# Mutating a minibinder against 5-formyltetrahydrofolate cyclo-ligase

The target is 5-formyltetrahydrofolate cyclo-ligase: MEKSEKNDIRALIKEQRRSLESAAESLWNDSICEQLLNMDDILKAFCVYCYVSFRREAGTWRFMETLLKQGKCVAVPKVVGKNLEFYSISGKTDLEEGVMGIMEPKPSCLRIHDPGAPVIVPGIAFDQSGNRIGYGGGYYDRLFEKEPNHPRIAIAYGFQILEHIPTEPHDKRVDWIITP

Starting binder: NEDDSVILVIFKKGNRLALFLIVKIGNREYRLYAMLDEDGNLTMMLKITVEDEDGNKRIRYFMWRYRVGEEPESGEISEDEWEDLLRDFLEFL

Co-folded model of the target and the binder:
């Protein structure tokens, strides 16, 4: 029942995402980036865990580039078994296409373990209570179960915010949701 | 030559099946992703990368879709369409 309801939400968001115009996407990404850069958790951080965004997903590359220019450590996820591991990057040339088609850090990148680093969290949909529908693998839920002290900062476009997100016992909430 | 490889992974969850097959042979890489849903609808997507002598890559994307009760659909697709399908595949898992 809840999986069927989650899948209905995924289908709804997928349709709205397909109609997204490039000019709106650019403006929304800039707004999100500026808000992230001004958060206390980001300002204080030595290292930030941040996903590498797809097109029409809330974009992360400008944010990561800015952090790198500031001399901060930026660590990006790689799927290892059922878990995420995070690896430091210096730029786009440190990325390669993984077997799942997702851009991943190259094998030469240094693994980072910073259980207090703020984590930029992706998702399909969120509600005001911090509940999240992810892409289905449970990777961030498992990360936060194992490392519960990360500040959990979700970013999303406005159409991804719903009044209600169905939840399951192992779902982990986010602390903040940043929107345009 | 020295770095040829094949990776095949199959996921099954109830009546749903998904797979990816990645083949590297010489200067070519083939990435095939497929998902078969509970209703018997099949989507397959293929990315072909060819690297020339200078290290430049030429990439082409293809899709096949077989929906129960509908005519088959196939053709070469854009990078944007590929990214949408890849997102669908990841969400399918």
């Amino acid at each position: 029942m809840e999986k069927s309801e989650k899948n209905d939400i995924r289908a709804l968001i997928k349709e709205q995402r397909r109609s997204l115009e490039s000019a709106a996407e650019s403006l929304w990404n800039d707004s999100i980036c500026e808000q992230l850069l001004n958060m206390d958790d980001i300002l204080k951080a030595f290292c930030v865990y941040c996903y590498v965004s797809f097109r029409r997903e809330a974009g992360t590359w400008r944010f990561m580039e800015t952090l790198l220019k500031q001399g901060k450590c930026v660590a990006v996820p790689k799927v290892v078994g059922k878990n995420l591991e995070f690896y430091s990057i210096s730029g786009k040339t440190d990325l390669e296409e993984g077997v799942m088609g997702i851009m991943e850090p190259k094998p030469s990148c240094l693994r980072i373990h910073d259980p207090g680093a703020p984590v930029i969290v992706p998702g399909i949909a969120f509600d005001q209570s911090g509940n999240r529908i992810g892409y289905g693998g449970g990777y961030y839920d498992r990360l936060f179960e194992k490392e519960p002290n990360h500040p959990r900062i979700a970013i999303a476009y406005g159409f991804q915010i719903l009044e209600h997100i169905p939840t399951e016992p192992h779902d982990k909430r986010v602390d903040w949701i940043i929107t345009p | 030559n020295e770095d040829d490889s094949v990776i095949l992974v199959i996921f099954k969850k109830g009546n749903r099946l998904a797979l990816f097959l990645i083949v590297k042979i010489g200067n070519r890489e083939y990435r095939l992703y497929a998902m078969l849903d509970e209703d018997g609808n099949l989507t397959m997507m293929l990315k072909i990368t060819v690297e020339d002598e200078d290290g430049n890559k030429r990439i082409r994307y293809f899709m096949w879709r077989y929906r129960v009760g509908e005519e088959p659909e196939s053709g070469e697709i854009s990078e944007d369409e590929w990214e949408d399908l890849l997102r669908d595949f990841l969400e399918f898992l």

Every structure and binding outcome described here is computed rather than measured.

## Arg31→Met and Asp88→Asn

The variant with Arg31→Met and Asp88→Asn is predicted to bind worse than the starting design. Arg31, on the binder's third strand, forms a salt bridge with target Glu97 and hydrogen bonds to the backbone of Glu97 and Gly98. Asp88, on the binder's helix, pairs with target Lys14 and Arg18. Both replacements are neutral, so lost charge pairing is a plausible cause, but the variant cannot be placed reliably on the target.

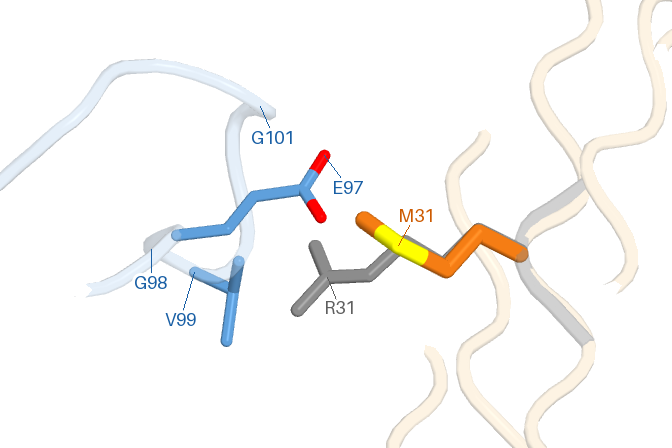
Arg31→Met laid onto the earlier design's pose, with the old side chain gray, the new one orange, and target Glu97, Gly98, Val99 and Gly101 blue. Dashes in these pictures mark polar contacts in a single prediction; the description keeps to bonds found in a majority of the models.

## Lys47→Arg

In the model, the Lys47→Arg variant seems to bind about as strongly as the starting design. Either side chain reaches from the binder's fourth strand to form a salt bridge with target Glu97, which suggests that either positive group can serve here. Lys47 stays.

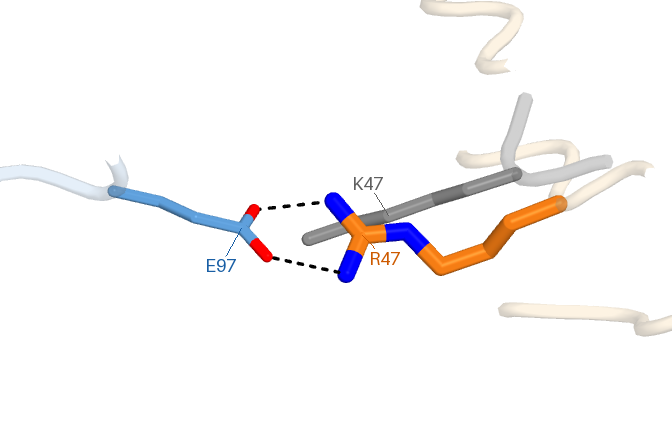
Lys47→Arg beside target Glu97.

## Arg31→Gln and Lys47→Arg

Modelling Arg31→Gln with Lys47→Arg suggests poorer binding, and leaves the binder's position uncertain. Glutamine can donate hydrogen bonds but cannot replace the salt bridge to target Glu97. Since Lys47→Arg alone changes little, suspicion falls on position 31. Neither mutation is kept.

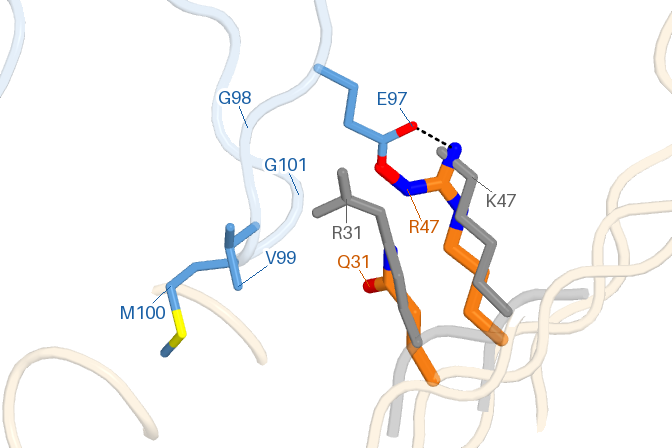
Arg31→Gln and Lys47→Arg with target residues Glu97 through Gly101.

## Tyr33→Phe and Asp80→Glu

With Tyr33→Phe and Asp80→Glu in place, predicted binding is weaker than for the starting design. Tyr33, on the binder's third strand, hydrogen bonds to the backbone of target Val99, while Asp80 on the helix pairs with target Arg55. Phenylalanine lacks the hydroxyl, and glutamate holds its charge farther out. Either could be responsible, and there is no dependable structure of the variant to consult.

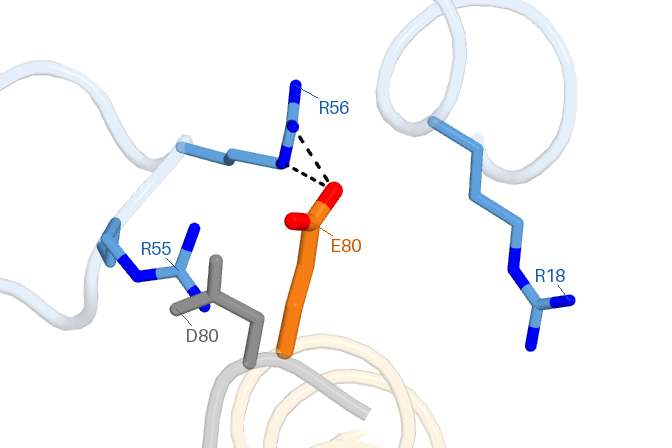
Asp80→Glu with target Arg18, Arg55 and Arg56.

## Arg31→Lys

Computationally, the binder carrying Arg31→Lys compares unfavorably with the starting design. Its new contacts are uncertain, but lysine keeps the positive charge, so charge alone appears insufficient. Arginine's flat guanidinium group is probably better able to engage target Glu97 and the neighboring backbone together.

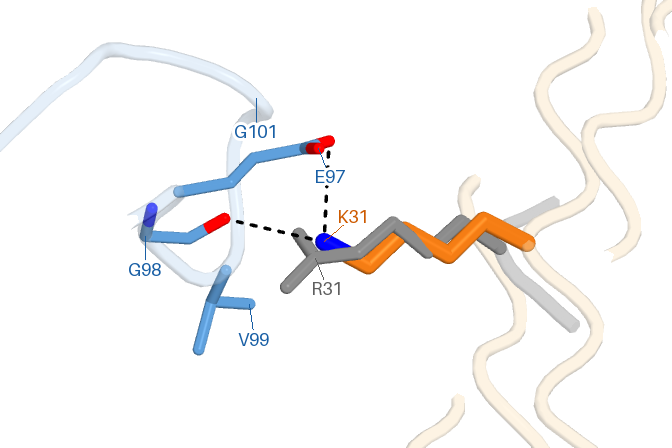
Arg31→Lys with target Glu97, Gly98, Val99 and Gly101.

## Phe20→Ile

The Phe20→Ile variant is predicted to bind far better, and becomes the best design so far. Phe20, on the binder's second strand, rests against Val99 and Met100 in a target loop, whereas isoleucine here contacts just Val99. A smaller, branched hydrophobic side chain may let the loop settle more comfortably, though the contacts do not explain so large a gain.

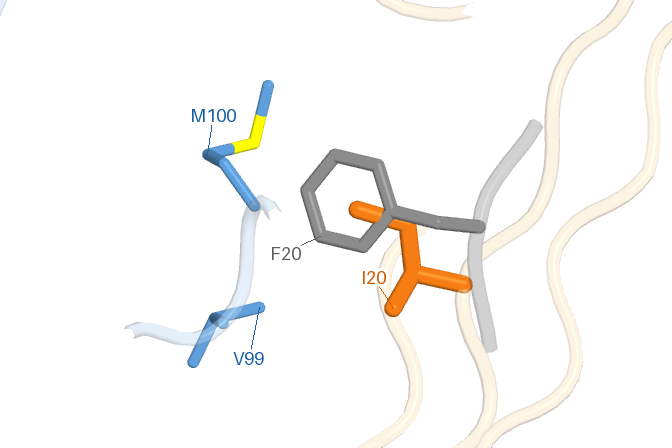
Phe20→Ile beside target Val99 and Met100.

## Ile22→Val

Added to the Ile20 design, Ile22→Val seems to leave predicted binding about the same. Ile22, also on the second strand, lies against target Val99, which the shorter valine only grazes. Binder Ile7 comes into contact with Val99 and may compensate. Ile22 is retained.

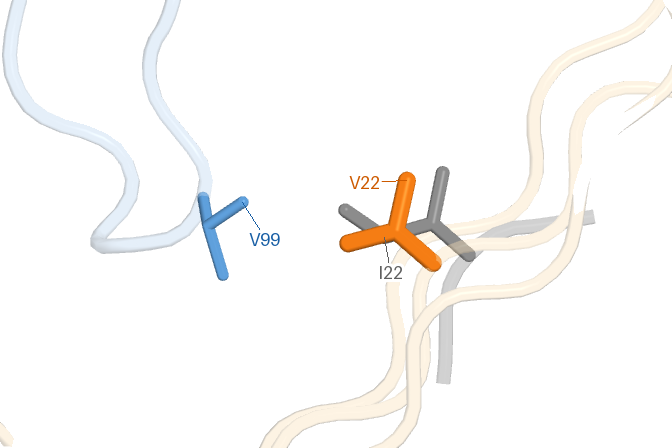
Ile22→Val beside target Val99.

## Arg31→Ile

The prediction for Arg31→Ile suggests far poorer binding than for the best design so far. No trustworthy bound arrangement emerges. Isoleucine's side chain offers neither a charge for target Glu97 nor hydrogen bonds for the loop backbone, which likely accounts for the loss.

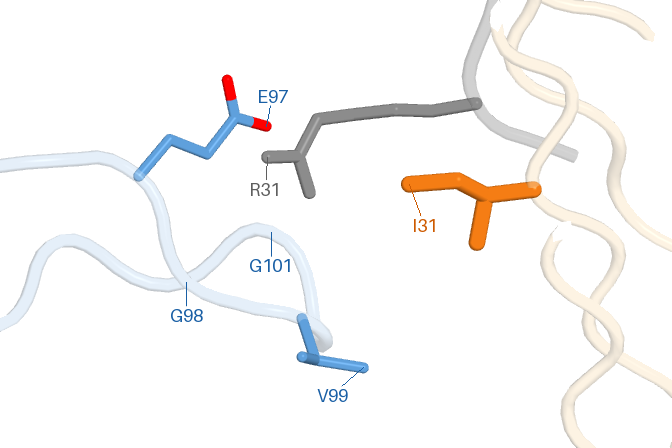
Arg31→Ile with target Glu97, Gly98, Val99 and Gly101.

## Ile22→Glu and Asp88→Met

With Ile22→Glu and Asp88→Met in place, binding is expected to be far weaker than for the best design so far. The first mutation puts a charge where the binder meets the target's hydrophobic Val99, and the second removes a salt bridge to target Lys14. Both look costly, but their effects cannot be separated and the variant's placement is unresolved.

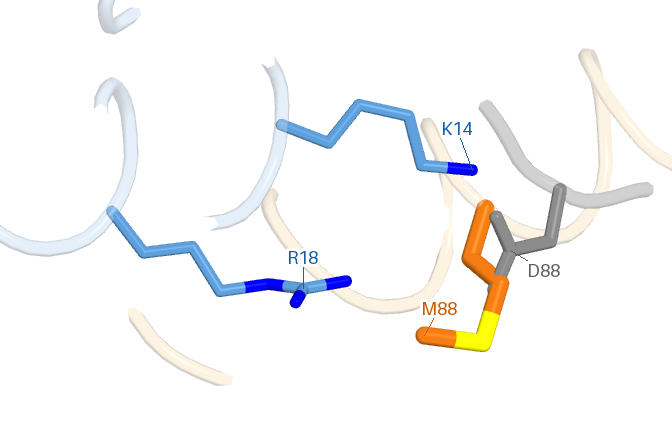
Asp88→Met with target Lys14 and Arg18.

## Arg31→Asn

Computationally, the binder carrying Arg31→Asn binds far less favorably than the best design so far. Asparagine only brushes target Glu97, and arginine's salt bridge and backbone hydrogen bonds are gone. Although polar, asparagine apparently lacks the reach and charge this site needs.

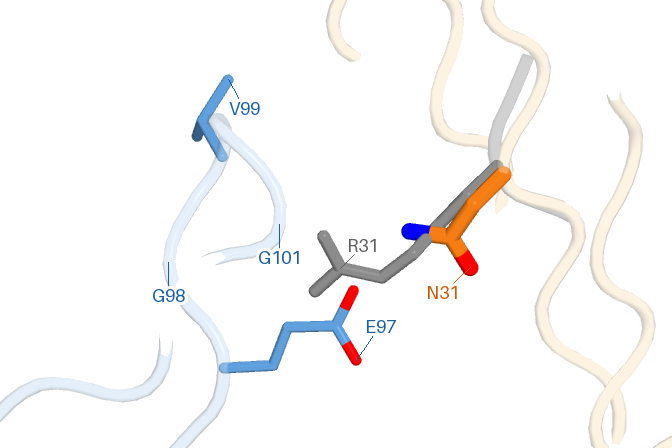
Arg31→Asn with target Glu97, Gly98, Val99 and Gly101.

## Glu83→Tyr and Glu91→Met

The variant with Glu83→Tyr and Glu91→Met is predicted to bind better, and both helix mutations join Ile20 in the best design so far. Glu83 touches target Arg55 and hydrogen bonds to its backbone. Tyrosine gives up that bond but lies against target Phe54 as well as Arg55. At position 91, glutamate contacts target Tyr135, while methionine also reaches Arg10 and Ile124.

Binder Leu90 loses its contact with target Met100. Broader nonpolar packing probably outweighs this, but neither mutation can be credited alone.

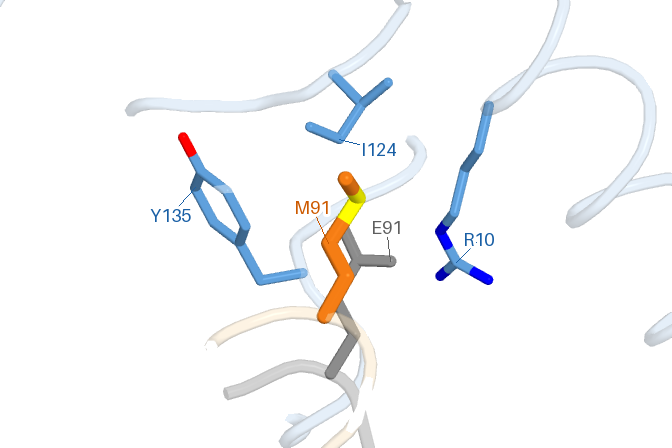
Glu91→Met with target Arg10, Ile124 and Tyr135.

## Tyr83→Val and Leu86→Met

In the model, the variant with Tyr83→Val and Leu86→Met seems to bind less strongly than the best design so far. Valine loses target Phe54 and scarcely reaches Arg55. Nearby on the helix, Leu86 sits against target Gly101, whereas methionine only skims Met100 and Gly101. Binder Tyr33 also loses its contacts with those residues. Looser packing is a likely explanation, and either mutation could contribute.

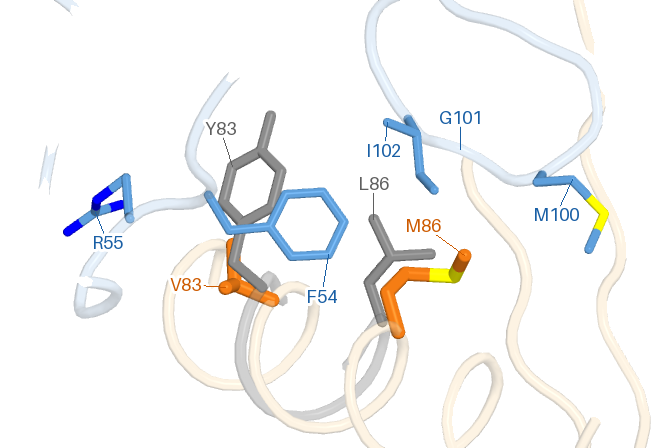
Tyr83→Val and Leu86→Met with target Phe54, Arg55, Met100, Gly101 and Ile102.

## Tyr33→Val

Modelling Tyr33→Val suggests poorer binding. In the best design so far, Tyr33 hydrogen bonds to the backbone of target Val99 and Gly101 and leans on Met100. Valine makes no lasting contact with the target, presumably because it has neither the ring's reach nor the hydroxyl. Tyr33 stays.

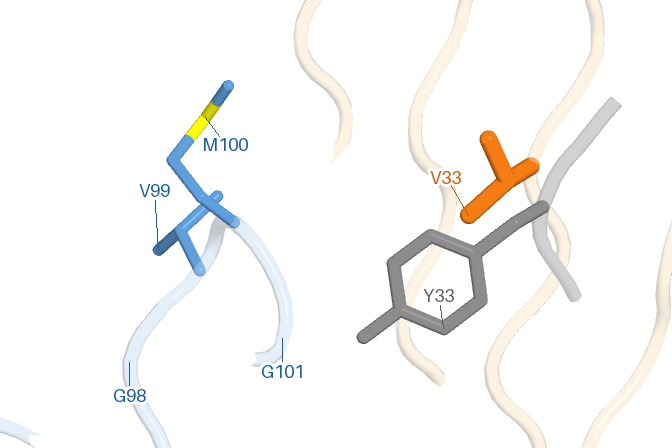
Tyr33→Val with target Gly98, Val99, Met100 and Gly101.

## Met91→Ile

With Met91→Ile in place, predicted binding is stronger than for the best design so far, and the mutation is carried forward. Isoleucine keeps the contacts with target Arg10 and Tyr135 but gives up Ile124, which binder Arg87 now touches. A compact, less flexible side chain may fit better here while leaving room for its neighbor.

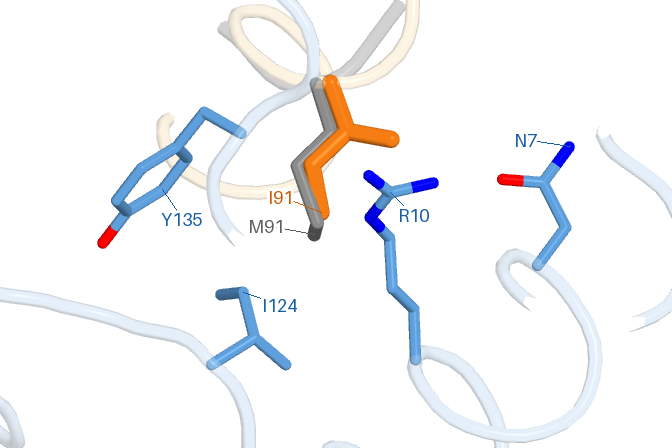
Met91→Ile with target Asn7, Arg10, Ile124 and Tyr135.

## Arg87→Glu

Computationally, the binder carrying Arg87→Glu binds less favorably than the Ile91 design. Arg87, on the helix, sits near the like charge of target Arg17. Yet it also packs against target Arg17, Phe54, Ile124 and Tyr135, and hydrogen bonds to the backbone of Arg55.

Glutamate gains a salt bridge to Arg17 and a hydrogen bond to Tyr135, but loses the backbone bond and much of the packing. Binder Asp84 also switches from target Arg56 to Lys14 and Arg18. Arginine's fit appears to be worth more than removing the repulsion, so it stays.

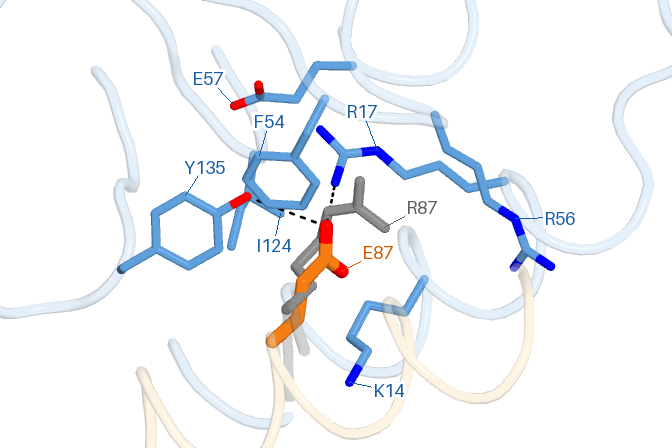
Arg87→Glu with target residues including Arg17, Phe54, Ile124 and Tyr135.

## Tyr83→Phe

The Tyr83→Phe variant is predicted to bind about as well as the best design so far. Both rings lie against target Phe54 and Arg55, suggesting that the ring matters more here than the hydroxyl. Tyr83 is retained.

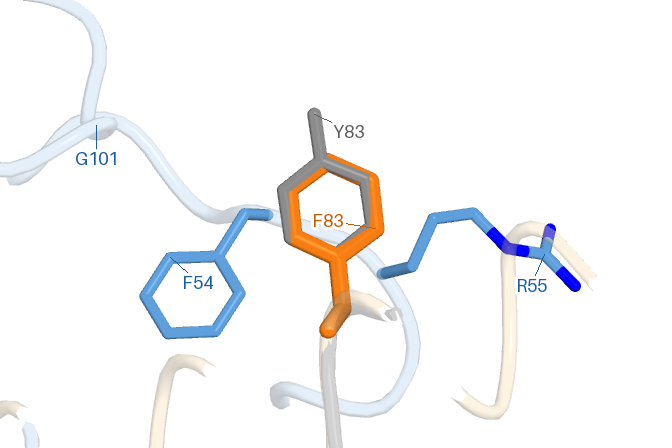
Tyr83→Phe with target Phe54, Arg55 and Gly101.

## What this target wants from a binder

The best design overall carries Phe20→Ile, Glu83→Tyr and Glu91→Ile, and is predicted to bind far better than the starting design, with a confidently modelled interface.

Final binder: NEDDSVILVIFKKGNRLALILIVKIGNREYRLYAMLDEDGNLTMMLKITVEDEDGNKRIRYFMWRYRVGEEPESGEISEDEWYDLLRDFLIFL

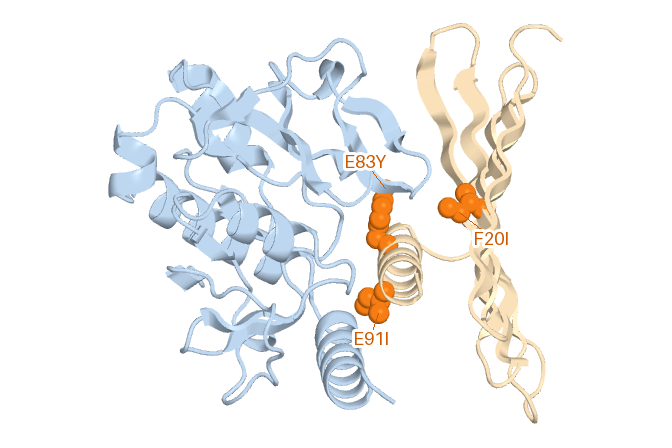
The final complex, with the target pale blue, the binder pale orange, and side chains that differ from the start as orange spheres.

Against the target loop from Glu97 to Gly101, the predictions favor binder strands that combine hydrogen bonding with compact hydrophobic packing. Arg31 and Tyr33 hold the loop's backbone, Arg31 and a lysine or arginine at 47 pair with target Glu97, and isoleucine at 20 meets target Val99, with isoleucine or valine at 22.

On the binder's helix, they favor an aromatic ring at 83, arginine at 87 and isoleucine at 91, facing the target surface around Phe54 and Tyr135. Leu86 and the salt-bridging Asp80 and Asp88 seem worth keeping, though the evidence comes only from paired mutations.

The predictions argue against replacing Arg31, even with lysine, against phenylalanine at 20 or valine at 33, and against trading Arg87's packing for a salt bridge. More tentatively, they discourage a charge at 22 and a small side chain at 83.